# Reshaping a nanobody against a DUF3783 protein

The target was a DUF3783 domain-containing protein from Eubacteriales, possibly one domain of a longer chain. Its binding site combined a glutamate-rich helix, a loop bearing histidine and tryptophan, and a strand bordered by leucines.

Target sequence: MAASREKVLYFEPQPSEQTAALKTVLVRMGVRIKNVEAVSAGQTVGFLLNRKGFEPTDETADAPSAPMMVLDGFTEKRLDILLREMKAYGVSVPYKAMVTEHNIGWTLSDLFTELVREHEAMHQ

Starting nanobody: QLQLVESGGGLVQAGGSMRLSCAASGSRGLSTLGWHRQAPGKQRELVAAIGGTYTYYDDSVKGRFTISRDNTKNTVYLQMNSLKVEDTAVYYCARLFVNILGGTYWGQGTQVTVSS

Predicted starting complex, target first:
């Protein structure tokens, strides 16, 4: 079976039991997961995804203050399945971003800041 | 409600300059905005984007185009210098969400025509 191109970067400020459930969902779907550590919050999304043309930097940044997922390579259909499976397994990660050509060069920290801003604007 | 209004397009001779404006209303702060273009018979392509402190430029416009914003007017600009005939296109302002629900919200577009 060919490896899935779908990948999730996952960050959590503190370990939780939902991490095991999330990994179960992702493994069942054939989606690759990479746990990101707080010290890497200043790295670009592209570097964290191991994309060609993105090199590590010495930049540091505040780590996300809440669990976050960064999704790469998902179709709408596959995203719908992921969300249903997460709900079925009791996994809740409100801050989820989709990788695009305009945001792949952002640091994880900056991406999280924008996710919070977008979330606040939606819930006013 | 988010509304994006482009202006500044028109006819310009090759080698000339033009500045496009995108006024955003109904949007909190200056979120990520970008410019896309669609030339006749081609797919719409991202030309430049600005979000927070990050800017993005397509390779075809680097060094010639500059994206900027004015927080006081909630407006984003695309300064286009050294224009070429191949820059001829409809230019669309877009709100570029990062969350999985957001997608892209488009303005109506403004025509830029570069004559030789």

All structures and outcomes here came from computation, and none from experiment. Residues are numbered sequentially along each chain, without an antibody numbering scheme.

In the starting model, the binder's third hypervariable loop, CDR3, lay against the strand, where its Val98 and Ile100 formed backbone hydrogen bonds with target Met98 and Lys96. Binder Arg95 made salt bridges to target Glu114 and Glu118, while CDR1 and CDR2 met the target loop around His102 and Trp106. Each step modified the working design, meaning the best one so far, and was compared with it.

## Step 1: positions 96, 98 and 99

Changing leucine 96 to tyrosine, valine 98 to leucine and asparagine 99 to lysine in CDR3 was predicted to be strongly deleterious. Binder Leu96 had rested on target His102, Val98 had nestled among target Trp106, Leu111 and Leu115, and Asn99 had hydrogen-bonded to target Glu118. Larger side chains may have crowded this stretch, but the variant could not be placed reliably. It was discarded.

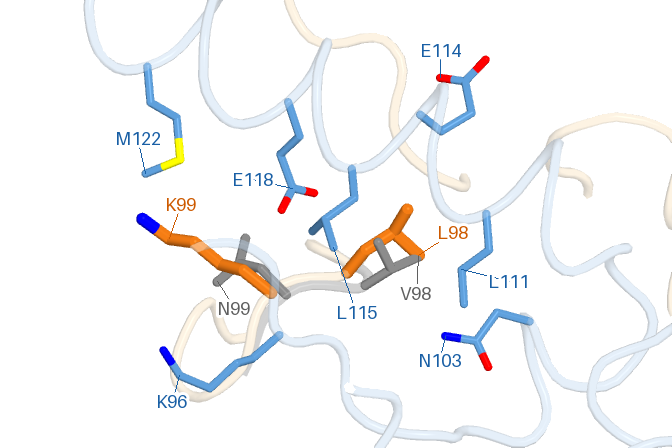
Valine 98 to leucine and asparagine 99 to lysine, with old side chains gray, new ones orange, and target residues including Leu111, Leu115 and Glu118 blue. Dashes in these pictures mark polar contacts in a single prediction; only those that persist from model to model count as bonds in the text.

## Step 2: positions 97, 98 and 99

Phenylalanine 97 to lysine, valine 98 to lysine and asparagine 99 to tyrosine gave a far poorer predicted binder, which was dropped. All three original CDR3 residues had contacted target Glu118. No dependable pose emerged, though burying a charge in the largely nonpolar seat of binder Val98 would plausibly be costly.

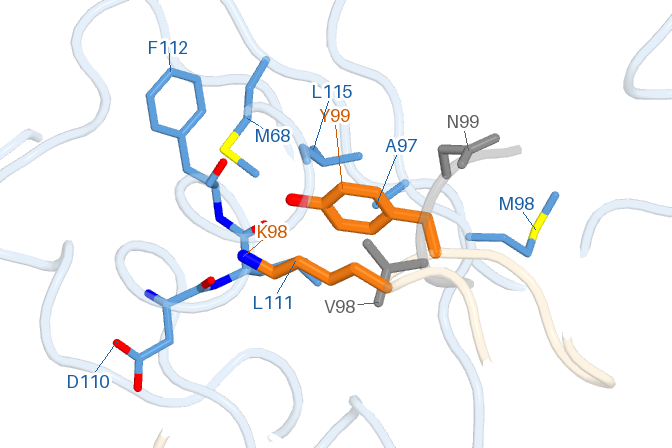
Valine 98 to lysine and asparagine 99 to tyrosine, overlaid on the earlier pose near target Met98, Leu111 and Leu115.

## Step 3: positions 51, 53 and 54

With glycine 51 to leucine, threonine 53 to aspartate and tyrosine 54 to phenylalanine in CDR2, the nanobody was predicted to bind much more weakly. Binder Gly51 and Tyr54 had adjoined target Trp106, and Thr53 had grazed target Asp110. Crowding by leucine or repulsion between aspartates could have contributed, but the pose was too uncertain to tell. Nothing was kept.

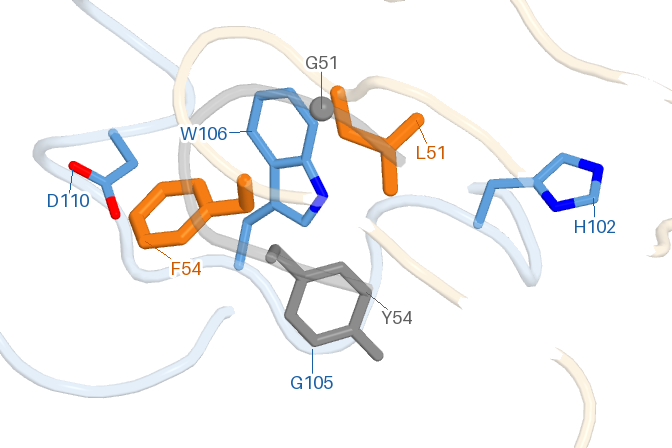
Tyrosine 54 to phenylalanine and glycine 51 to leucine near target Gly105, Trp106 and Asp110.

## Step 4: positions 31, 54 and 101

Serine 31 to leucine, tyrosine 54 to glycine and leucine 101 to aspartate, one in each CDR, were together predicted to be highly deleterious and were rejected. Binder Ser31 had only brushed target Glu114, and binder Leu101 had no consistent partner. Removing the ring that covered target Gly105 and Trp106 was a plausible cause, unconfirmed without a trustworthy pose.

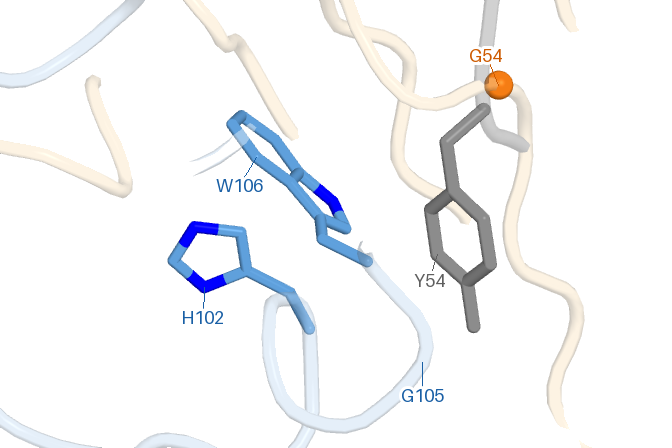
Tyrosine 54 to glycine, overlaid on the earlier pose beside target His102, Gly105 and Trp106.

## Step 5: position 97

Phenylalanine 97 to lysine alone made a poorer predicted binder. Lysine lay against target Glu118, as the CDR3 ring had, but formed no salt bridge, and binder Arg95 lost its own bridge to that glutamate. Merely placing a positive charge near an acid apparently did not replace aromatic packing, so phenylalanine stayed.

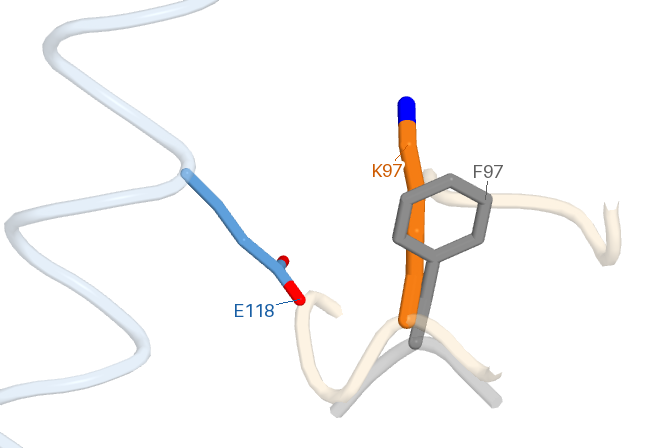
Phenylalanine 97 to lysine beside target Glu118.

## Step 6: positions 31, 49 and 51

Serine 31 to threonine in CDR1, with alanine 49 to tyrosine and glycine 51 to isoleucine in CDR2, was predicted to be deleterious. The threonine remained peripheral, while the tyrosine hydrogen-bonded to target His102 and the isoleucine pressed against target Trp106 and Glu114. However, the losses included the backbone bond between binder Val98 and target Met98, suggesting that bulk in CDR2 displaced CDR3. The set was dropped.

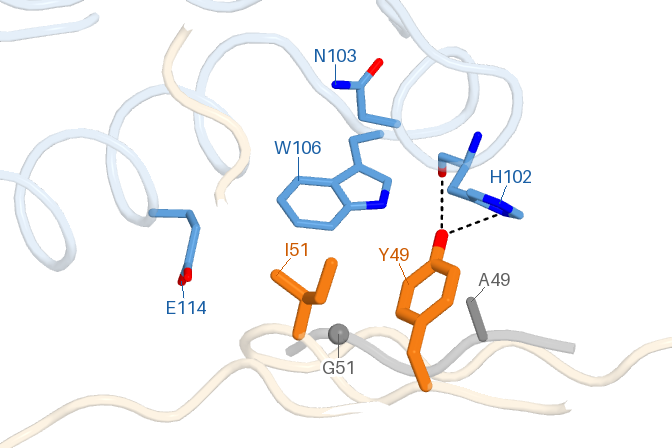
Alanine 49 to tyrosine and glycine 51 to isoleucine near target His102, Trp106 and Glu114.

## Step 7: positions 28, 54 and 96

A variant combining arginine 28 to glutamine, tyrosine 54 to leucine and leucine 96 to isoleucine, spanning all three CDRs, was predicted to bind more weakly and was set aside. Binder position 28 stayed marginal, and the other two kept their partners. Binder Thr32 lost its packing against target Trp106 while Tyr56 gained some against target His102, so the contacts offered no clear explanation.

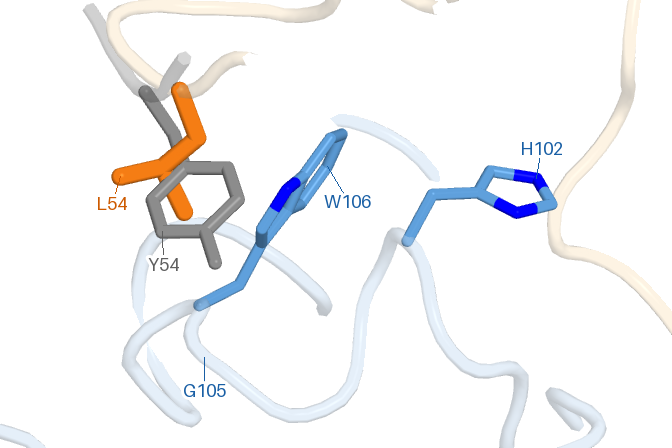
Tyrosine 54 to leucine beside target His102, Gly105 and Trp106.

## Step 8: position 99

Asparagine 99 to serine in CDR3 was predicted to be neutral. Serine gave up the side-chain hydrogen bond and packing with target Glu118 but retained the backbone bond, which suggested that the amide was dispensable. The working design was unchanged.

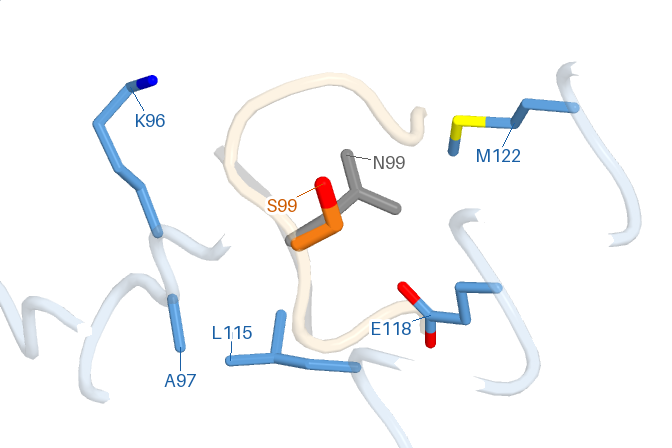
Asparagine 99 to serine near target Lys96, Leu115 and Glu118.

## Step 9: positions 28, 32 and 98

Arginine 28 to methionine and threonine 32 to tryptophan in CDR1, plus valine 98 to isoleucine in CDR3, produced a much poorer predicted binder. Binder Arg28 had been peripheral, but Thr32 had fitted against target His102 and Trp106, and Val98 was closely surrounded. Either enlargement might have overfilled its space, although no reliable pose was obtained. None was retained.

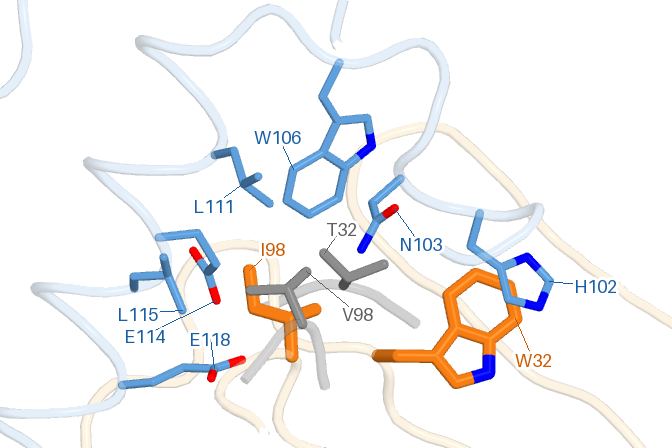
Valine 98 to isoleucine and threonine 32 to tryptophan among target His102, Trp106, Leu111 and Leu115.

## Step 10: position 51

Glycine 51 to serine in CDR2 was predicted to be beneficial and entered the working design. Serine packed against target Trp106, which glycine had scarcely reached. Binder Tyr54 gained hydrogen bonds to target Asp110 and the Thr107 backbone, and binder Ser31 gained one to target Glu114, although binder Thr32 eased off the tryptophan. A small addition seemed to settle the neighboring loops where leucine and isoleucine may have been too large.

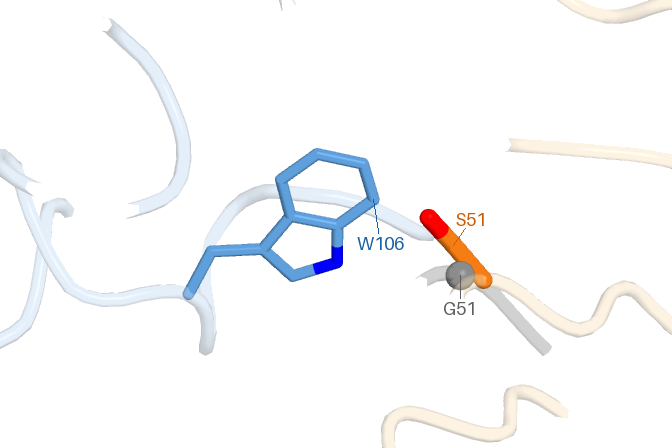
Glycine 51 to serine beside target Trp106.

## Step 11: positions 30, 99 and 102

After leucine 30 to threonine in CDR1, with asparagine 99 to serine and glycine 102 to tyrosine in CDR3, the nanobody was predicted to bind more tightly. All three were carried forward. Binder Tyr102 lay against target Glu118 and Met122, where glycine had only skimmed the methionine. Binder Ser99 preserved the backbone bond, and Thr30 had no stable contact. The added aromatic surface may have helped, though it was not tested alone. Notably, the gain came despite binder Arg95 losing both salt bridges.

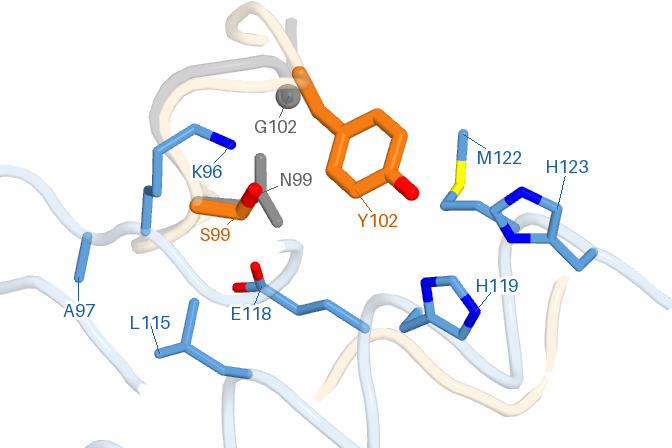
Asparagine 99 to serine and glycine 102 to tyrosine near target Glu118, His119 and Met122.

## Step 12: positions 32, 52 and 53

Threonine 32 to isoleucine in CDR1, with glycine 52 to leucine and threonine 53 to valine in CDR2, yielded a better predicted binder, which became the working design. Binder Ile32 turned glancing contacts with target His102, Trp106 and Glu114 into packing, while Leu52 and Val53 lightly touched target Arg117 and Asp110, respectively. Fuller nonpolar packing may have outweighed a new like-charge approach between binder Asp58 and target Glu101.

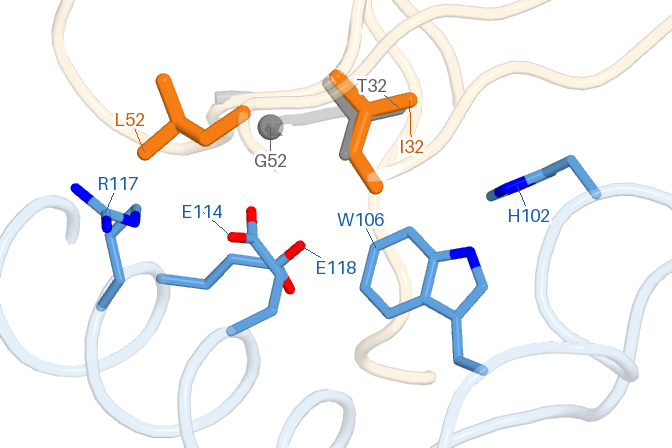
Threonine 32 to isoleucine and glycine 52 to leucine near target His102, Trp106, Glu114 and Arg117.

## Step 13: position 30

Threonine 30 to asparagine in CDR1 left predicted binding about the same and was not adopted. In the working design, binder Thr30 had by now acquired a hydrogen bond to target Glu114 and packing against Glu118. Asparagine held neither, implying that these contacts contributed little.

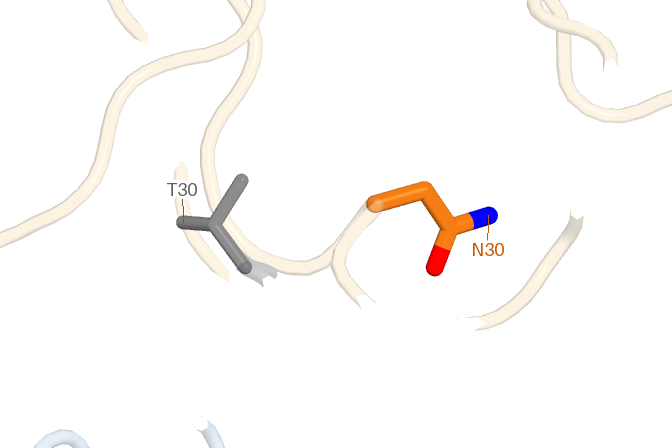
Threonine 30 to asparagine, with the old binder overlaid on the new pose and no target residue close enough to draw.

## Step 14: positions 97, 99 and 100

The CDR3 substitutions phenylalanine 97 to arginine, serine 99 to tyrosine and isoleucine 100 to tryptophan were predicted to be severely deleterious and were discarded. Binder Phe97 and Ser99 had engaged target Glu118, while Ile100 had tucked against target Leu79, Leu83 and the strand. The larger residues may not have fitted, but the variant lacked a credible pose.

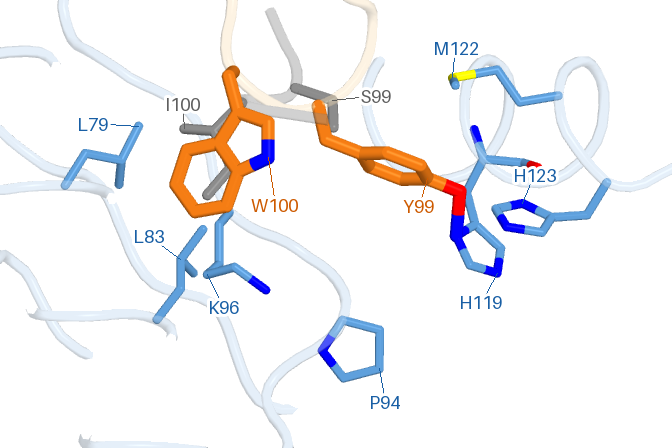
Isoleucine 100 to tryptophan and serine 99 to tyrosine near target Leu79, Leu83, Lys96 and Met122.

## Step 15: position 99

Serine 99 to threonine was predicted to be neutral, so serine remained. Threonine kept the CDR3 backbone bond to target Glu118 and added a side-chain bond. As in step 8, that extra hydrogen bond seemed to matter little, perhaps because water could satisfy the same groups.

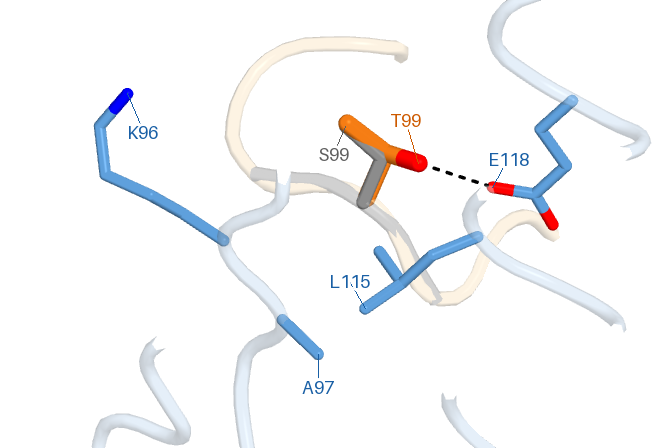
Serine 99 to threonine near target Lys96, Leu115 and Glu118.

## Step 16: positions 28, 29 and 30

Changing arginine 28 to isoleucine, glycine 29 to serine and threonine 30 to glycine gave a comparable predicted binder, which was not taken forward. Hydrogen bonds from binder Arg28 to the backbone of target Ala121 and Gln124 disappeared, as did those from binder Thr30 and Ser31 to target Glu114. This part of CDR1 appeared tolerant, although renewed packing of binder Tyr102 against target Glu118 may have compensated.

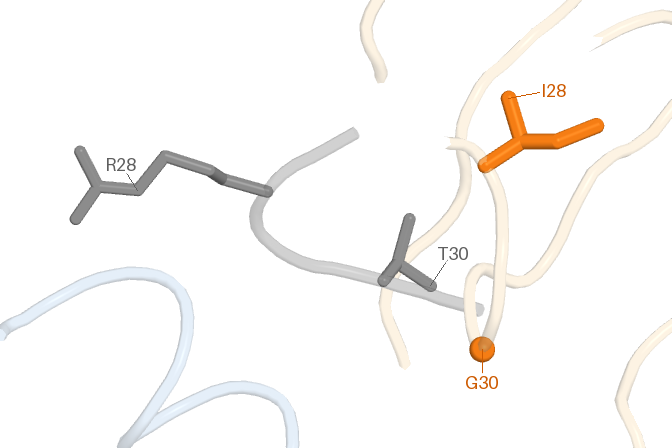
Arginine 28 to isoleucine and threonine 30 to glycine, with the old binder overlaid on the new pose and no target residue within drawing range.

## Step 17: positions 29, 52 and 56

With glycine 29 to asparagine in CDR1, plus leucine 52 to tyrosine and tyrosine 56 to asparagine in CDR2, the design was predicted to bind more weakly. Binder Asn29 stayed peripheral, Tyr52 leaned on target Arg117, and Asn56 hydrogen-bonded to target His102 but gave up the ring's contact with Glu101. Binder Leu46 and Leu96 also lost their packing against that histidine, which the new bond may not have repaid. The working design stood.

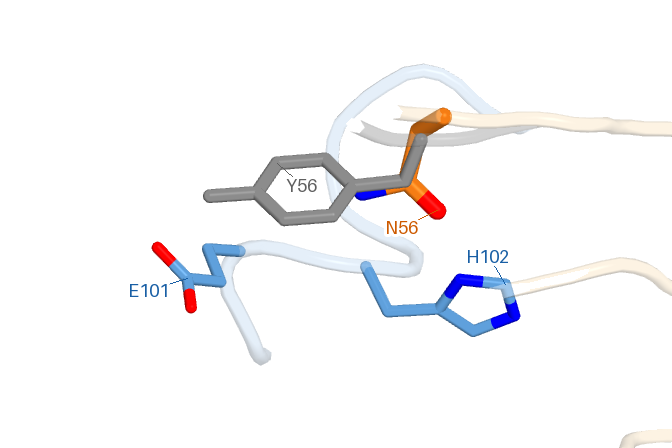
Tyrosine 56 to asparagine beside target Glu101 and His102.

## Step 18: positions 49, 54 and 105

Alanine 49 to histidine and tyrosine 54 to valine in CDR2, with tyrosine 105 to tryptophan in CDR3, made a far poorer predicted binder and were rejected. Binder His49 hydrogen-bonded to target His102, and binder Trp105 rested on target Met122. Valine, however, lost the tyrosine's packing and hydrogen bonds around target Trp106, Thr107 and Asp110, and CDR1 loosened from target Glu114. Those losses probably outweighed the gains.

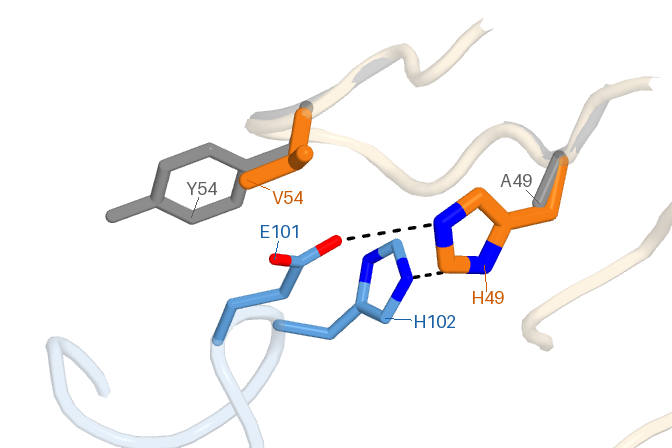
Tyrosine 54 to valine and alanine 49 to histidine near target Glu101 and His102, with the old binder overlaid on the new pose.

## The resulting design

The best design came from step 12 and was a far better predicted binder than the start, with a confidently modelled interface. It carried the new residues Thr30, Ile32, Ser51, Leu52, Val53, Ser99 and Tyr102.

Final sequence: QLQLVESGGGLVQAGGSMRLSCAASGSRGTSILGWHRQAPGKQRELVAAISLVYTYYDDSVKGRFTISRDNTKNTVYLQMNSLKVEDTAVYYCARLFVSILYGTYWGQGTQVTVSS

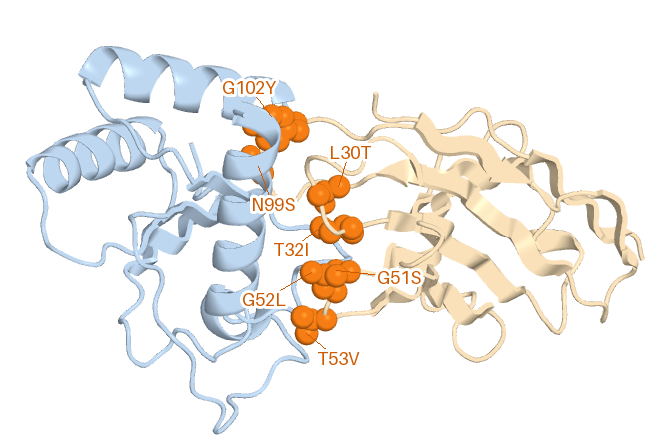
The final complex, with the target pale blue, the binder pale orange and side chains that differ from the start as orange spheres.

## What this target wanted from a binder

The predictions favored a CDR3 paired with the target strand, with binder Val98 and Ile100 placing compact, branched side chains against the target's leucines. Phenylalanine was preferred to lysine at binder position 97, while position 99 accepted asparagine, serine or threonine, each preserving the backbone bond to target Glu118. An aromatic residue at binder position 102, reaching target Met122, accompanied a gain.

Around target His102 and Trp106, the favored binder had alanine at 49, a small serine at 51, a medium-sized hydrophobic residue at 32, and tyrosines at 54 and 56, with Tyr54 supplying both packing and hydrogen bonds. Binder positions 28 to 30 appeared more forgiving.

The predictions disfavored variants with added bulk or positive charge at binder positions 97 to 100, large residues at 49 or 51, tryptophan at 32, or replacements for Tyr54 or Tyr56. Most of that evidence came from combined substitutions, so individual blame remained uncertain. Overall, the models favored modest additions of packing that left the backbone pairing intact.